Substitutions in a nanobody against a bacterial DUF5069 domain

The target is a bacterial DUF5069 domain-containing protein: MDLRTSRPRSPYATVGGIRFLPRTIDKMRAHLSGTAGDYVAHTGASRTIFRLFGISSGTFEEIVKANQTDEEILVALMGVKKLTPAEIDRFSNGLFMRVACWWLRNDCDPS

The starting nanobody, numbered sequentially like the target: QVQLVESGGGLVQAGDSLRLSCAASGRTDSIGSMGWFRQAPGKERERVASILILFGTTDYADSVKGRFTISRDNAKRTLYLQMNTLKPEDTAVYYCAAGDFDRYPYWGQGTQVTVSS

Here is the predicted structure of the unmutated complex.
Amino acid sequence: MDLRTSRPRSPYATVGGIRFLPRTIDKMRAHLSGTAGDYVAHTGASRTIFRLFGISSGTFEEIVKANQTDEEILVALMGVKKLTPAEIDRFSNGLFMRVACWWLRNDCDPS
Amino acid sequence: QVQLVESGGGLVQAGDSLRLSCAASGRTDSIGSMGWFRQAPGKERERVASILILFGTTDYADSVKGRFTISRDNAKRTLYLQMNTLKPEDTAVYYCAAGDFDRYPYWGQGTQVTVSS
């Protein structure tokens, strides 16, 4: 994905119920391809995903590099720290995520 | 259009303190985050510290925790980096950056910090 000429998935999108995770993956894929443009994959709101799983941004990068699909990435992440449905719900529907998603609502791929 | 201008860099001795400033001007009403990044010769640019404007949430690189403090004066639209207990490893060009939760499209020209032992 080339984020110099397109936008990442909606901040509202989910993988495994985890909001923002598809967007975070898009930014990291673009970073790995050298096509992230102004988007940051290792800092900013992406750090909320890293904190959720208790990993570094470098560990997340390696997981994205080693896996081809969002579902494979989620499996790898859950292998590091298994999240309960309650933890996923608190993260995805919490105040920070609601505000971040609203702020970014128009900066996304319309599909 | 946002313009960022850094100041406060210089040559100091190990153990000294410096305070960097970043003045923001232009259309700053859409800025959701600001941060300090640095780049030493031959190395990749790295995040030093960042602040989410709406929440006041700060974040620091492990190498600077406890020594550096990021802060912002909303009235003056100025971002600060207080750098205490400076080490030779802190030698770099320091950049102010601004953007939203996901992007830093706006960057200053940088200010040199040199820490001699």
């Amino acid at each position: 994905m080339d984020l110099r000429t397109s936008r990442p998935r909606s901040p509202y999108a989910t993988v495994g119920g985890i909001r923002f995770l598809p967007r975070t993956i898009d930014k990291m894929r673009a970073h790995l391809s050298g096509t992230a443009g102004d988007y940051v994959a290792h800092t900013g709101a992406s750090r909320t995903i890293f904190r959720l799983f208790g990993i570094s941004s470098g560990t997340f990068e390696e997981i994205v590099k080693a896996n081809q699909t969002d579902e494979e990435i989620l499996v790898a992440l859950m292998g590091v720290k298994k999240l309960t449905p309650a933890e996923i719900d608190r993260f995805s529907n919490g105040l920070f995520m609601r505000v971040a998603c609203w702020w970014l609502r128009n900066d996304c791929d319309p599909s | 259009q946002v313009q960022l201008v850094e100041s406060g860099g210089g040559l100091v001795q190990a153990g000294d303190s410096l305070r960097l400033s970043c003045a923001a001007s232009g259309r700053t009403d859409s800025i959701g985050s600001m941060g300090w990044f640095r780049q030493a010769p031959g190395k990749e640019r790295e995040r030093v510290a960042s602040i989410l404007i709406l929440f006041g949430t700060t974040d620091y690189a492990d190498s600077v925790k406890g020594r550096f403090t990021i802060s912002r004066d909303n009235a003056k639209r100025t971002l600060y980096l207080q750098m205490n207990t400076l080490k030779p490893e802190d030698t770099a060009v320091y950049y102010c950056a601004a953007g939203d939760f996901d992007r830093y499209p706006y960057w200053g020209q940088g200010t040199q910090v040199t820490v001699s032992s």

All structures and effects on binding described here came from computational prediction, not laboratory measurement.

Round 1 tried D59S/D102E. In the binder, D59 (CDR2) formed a salt bridge with target R47, while D102 (CDR3) paired with target R23 and K27. Predicted affinity decreased sharply, and no reliable pose emerged. Serine gives up a charge and glutamate moves one farther out, so either could have disturbed the pairing.

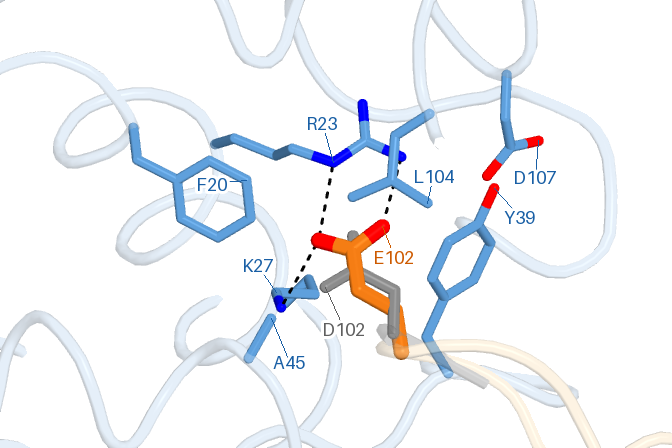
D102E near target R23 and K27, with the old side chain gray, the new one orange and target residues blue. The close-ups each come from a single predicted structure, whose polar contacts are dashed; the description keeps to bonds found in a majority of the models.

Round 2 made G32Y/F55D. G32 in CDR1 grazed target W103, and F55 in CDR2 rested on target F96 and V99. Computed binding went down, leaving the placement uncertain. Aspartate is a poor partner for a greasy patch, though tyrosine may also have been too large.

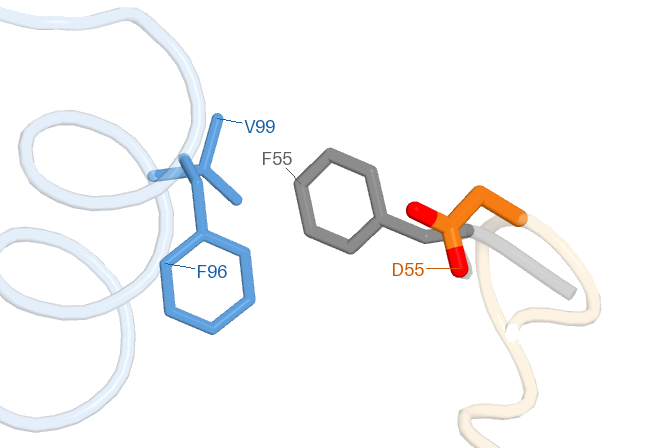
F55D, overlaid on the earlier pose, with target F96 and V99.

Round 3 combined D102N/R103L. Beside the salt-bridging D102, binder R103 lay against target D38 and Y39. The pair was predicted to impair binding severely, and the complex could not be modelled confidently. Both charges were gone, which probably spoiled the match to this polar surface.

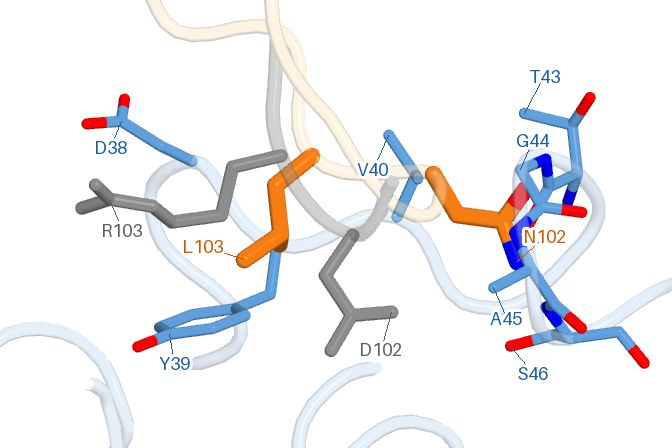
D102N/R103L, overlaid on the earlier pose, with target D38, Y39 and V40.

In round 4, S30E/D102Y replaced a CDR1 serine that brushed target W103 and the aspartate facing target R23 and K27. The variant was far inferior by the score and had no dependable pose. A bulky, neutral ring seems ill suited to that basic site.

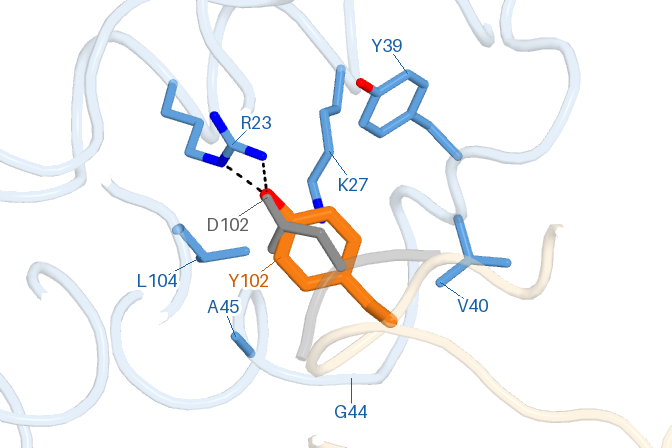
D102Y with target R23, K27 and Y39.

Round 5 changed the same two residues with S30R/D102A. Computed binding fell steeply, again without a trustworthy pose. Since opposite charges at binder position 30 fared alike, losing the aspartate is the simpler explanation.

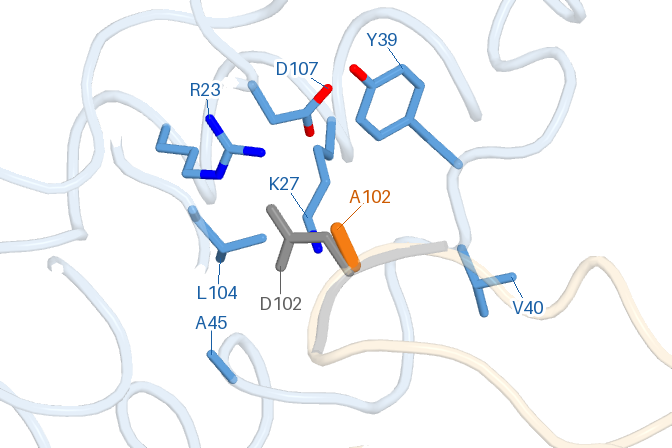
D102A with target R23, K27 and L104.

Round 6 tested L52I/T57L in CDR2. L52 sat on target F96, and T57 had no consistent contact. Predicted affinity increased, and this became the working design. I52 touched target G44 as well as F96, and L57 also reached F96. Binder T58 gained a backbone hydrogen bond to target R47, and binder D59 a hydrogen bond to target T43. Fuller hydrophobic cover of F96 may have settled the loop, though the substitutions cannot be credited separately.

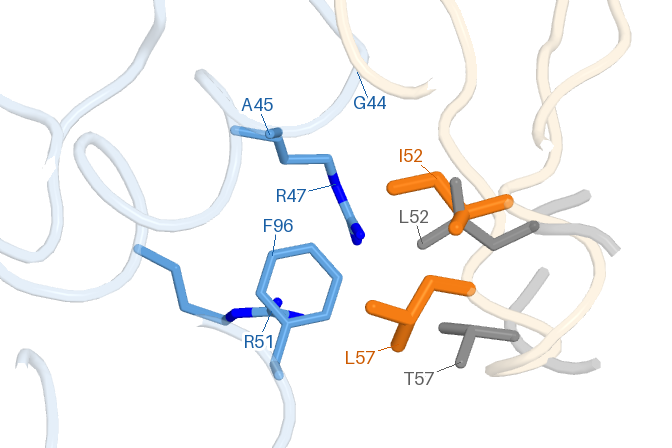
L52I/T57L with target G44, R47 and F96.

Round 7 introduced G32A/P105L. G32 only skimmed target W103, as P105 in CDR3 did target D38. The pair was predicted to improve binding, so both joined the working design. A32 now packed against W103 and L105 against D38, plausibly filling small gaps. That apparently outweighed losing binder D100's contact with target W103 and a salt bridge between binder R103 and target D38.

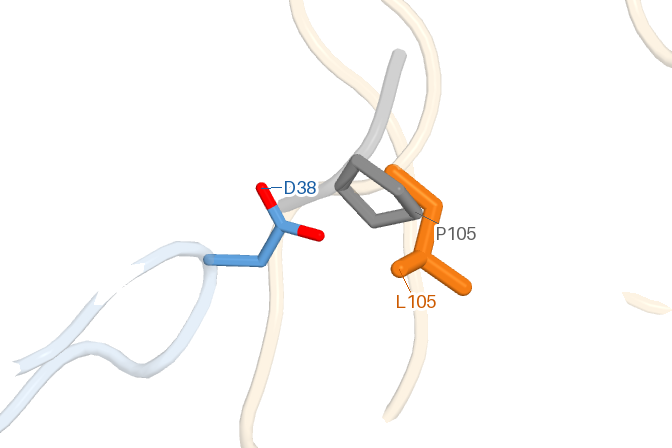
P105L with target D38.

Round 8 applied F55M/D59Y. F55 now covered target L95, F96 and V99, while D59 bonded to target T43 and R47. Computed binding dropped far below that of the working design. M55 retained only F96, Y59 leaned on R47 without the salt bridge or hydrogen bond, and binder D102 lost its packing against target R23. Reduced hydrophobic cover and lost polar bonds could both have contributed.

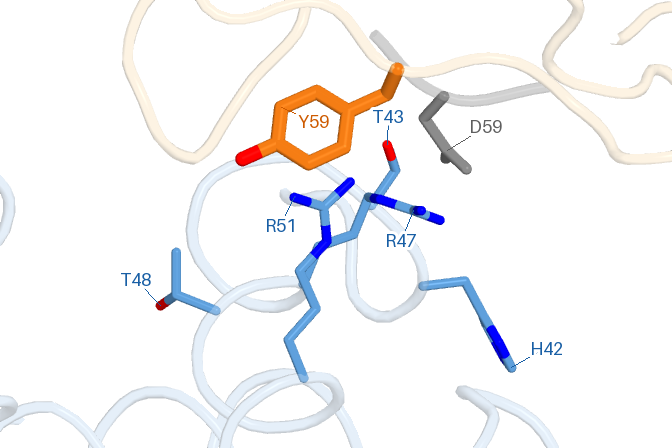
D59Y with target T43, R47 and R51.

Round 9 was D29S/F55L, changing a CDR1 residue at the fringe of target W103 and the ring on target L95, F96 and V99. This variant was inferior by the score. S29 stayed peripheral, while L55 held only F96. Binder L54 picked up target V99 and binder L57 reached target R47 and R51, but binder F101 lost target V99 and L104. Leucine probably could not replace the broad aromatic face.

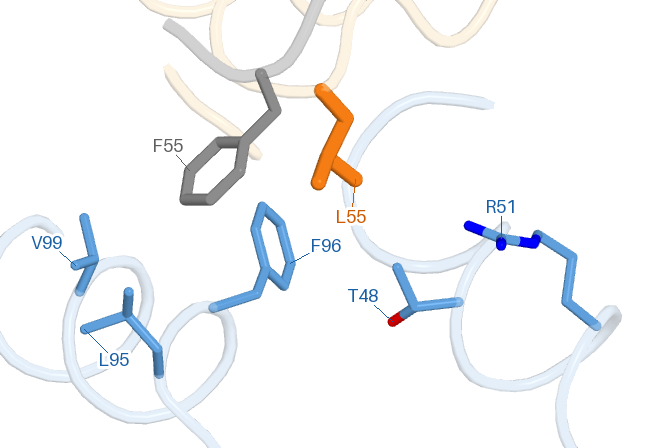
F55L with target L95, F96 and V99.

In round 10, F101N/R103N altered CDR3. F101 nestled among target A45, F96, V99, A100, W103 and L104, with a backbone hydrogen bond to A45. Binder R103 touched target D38 and Y39 and formed a salt bridge with D107. Predicted affinity decreased greatly, and no convincing pose was found. A small polar amide would likely leave the hydrophobic pocket underfilled, on top of the lost charge pair.

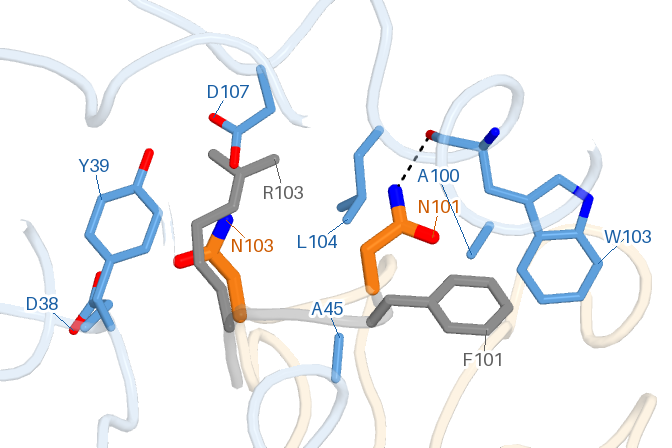
F101N/R103N with target A45, W103, L104 and D107.

Round 11 paired R103Y/L105A. Both old residues contacted target D38, and the arginine also reached Y39 and D107. The result was much inferior by the score. Y103 kept D38 and Y39 but lost the D107 salt bridge, and A105 made no lasting contact. This acidic edge appears to favor a positive charge, a longer side chain at 105, or both.

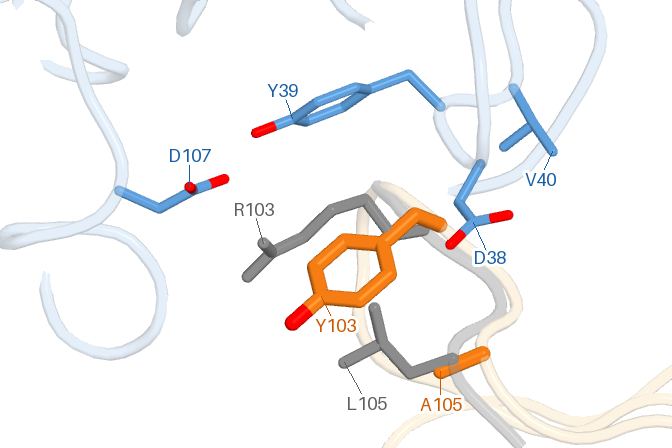
R103Y/L105A with target D38, Y39 and D107.

Round 12 used D102S/Y104D. D102 held its salt bridges, and binder Y104 lay on target V40 with a backbone hydrogen bond to target D38. Computed binding went down a long way, with no well-defined pose. Besides removing the bridges, the pair may have put an unwelcome negative charge near D38.

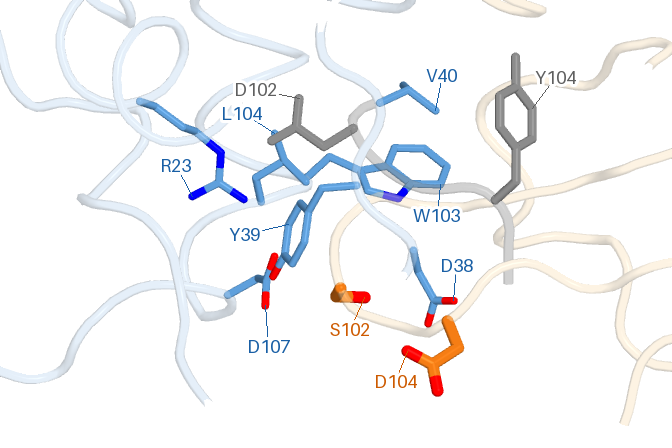
D102S/Y104D, overlaid on the earlier pose, with target R23, D38 and V40.

Round 13 brought F55V/Y104N, replacing the rings on target L95, F96 and V99 and on target V40. These substitutions were predicted to impair binding heavily, and the binding geometry was unresolved. Both side chains shrank, presumably costing nonpolar contact in CDR2 and CDR3 at once.

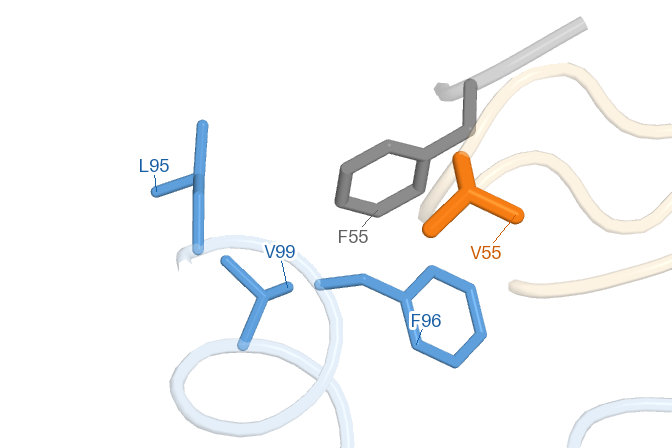
F55V, overlaid on the earlier pose, with target L95, F96 and V99.

Round 14 examined D59N/D102L, at the aspartates paired with target R47 and with target R23 and K27. Predicted affinity decreased drastically, and the nanobody could not be placed reliably. Both replacements are close to aspartate in size, which points toward the missing charges.

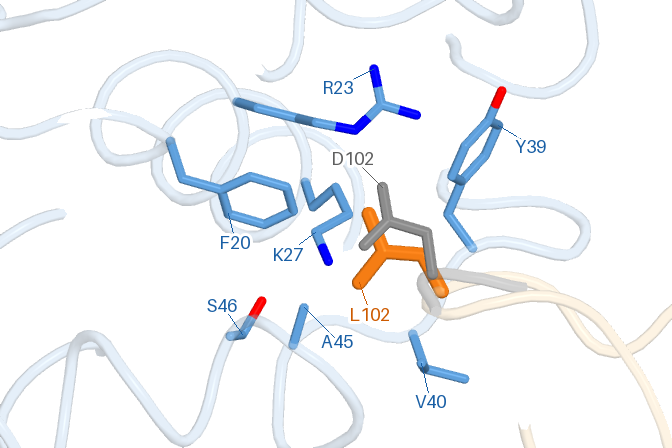
D102L, overlaid on the earlier pose, with target R23, K27 and Y39.

Round 15 restored two starting residues with A32G/I52L. A32 packed against target W103, and I52 against target G44 and F96. Computed binding went down markedly. G32 again only grazed W103, while L52 kept the same partners as isoleucine. Binder F101, however, lost its packing against target A45, F96 and L104, suggesting that A32, I52 or both help seat that ring.

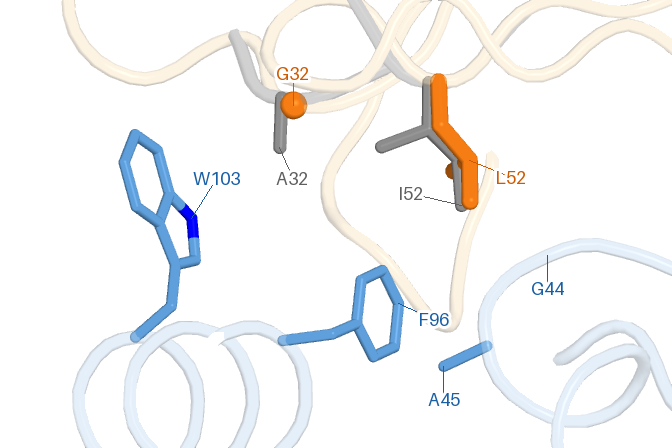
I52L/A32G with target G44, F96 and W103.

Round 16 tried I52W/D102N, changing the residue on target G44 and F96 and the one bridging target R23 and K27. The variant was far inferior by the score and gave no credible pose. Asparagine lacks the charge, and tryptophan may have crowded the interface.

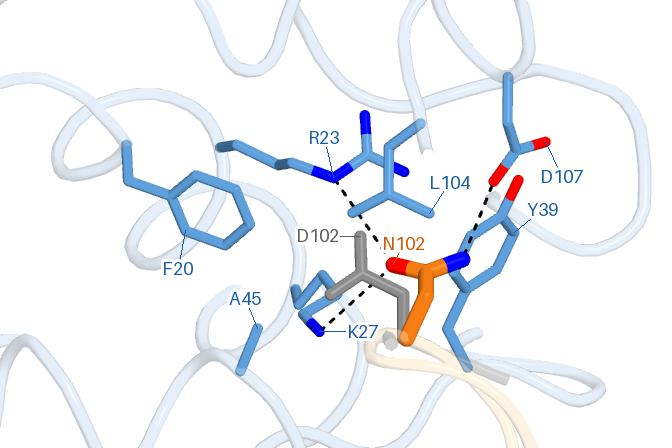
D102N with target R23, K27 and Y39.

The best design was the one from round 7, carrying G32A/L52I/T57L/P105L. Its predicted affinity was far above that of the starting nanobody, although its modelled interface was only moderately confident.

Its sequence: QVQLVESGGGLVQAGDSLRLSCAASGRTDSIASMGWFRQAPGKERERVASIIILFGLTDYADSVKGRFTISRDNAKRTLYLQMNTLKPEDTAVYYCAAGDFDRYLYWGQGTQVTVSS

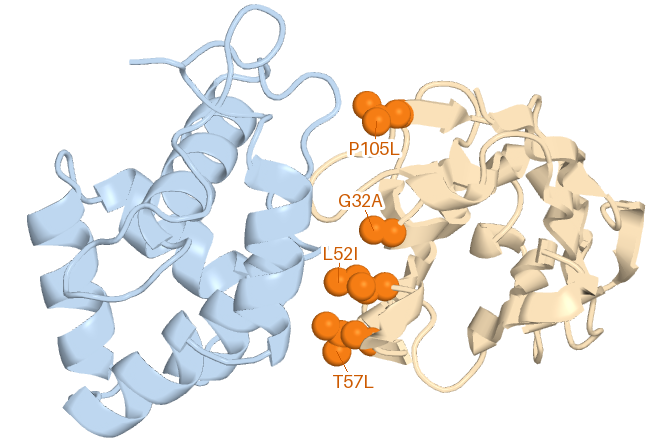
The final complex, with the target pale blue, the binder pale orange and side chains that differ from the start as orange spheres.

For this target, the predictions favor hydrophobic packing flanked by matched charges. Binder F101 fills the pocket around target F96, W103 and L104, and binder F55 spreads across target L95, F96 and V99. Aliphatic I52 and L57 add cover on target F96, with a small A32 against target W103. The charged anchors are binder D102 for target R23 and K27, D59 for target R47, and R103 for target D107. At the edge, the binder's aromatic Y104 and aliphatic L105 lie on target V40 and D38, respectively.

The predictions argue against shrinking the aromatic residues, making them polar, or neutralizing the anchors. Every variant that replaced binder D102 fared far worse, even with glutamate. Because substitutions always came in pairs, these preferences remain inferences, best supported at binder positions 102 and 55, where the pattern repeated with different partners.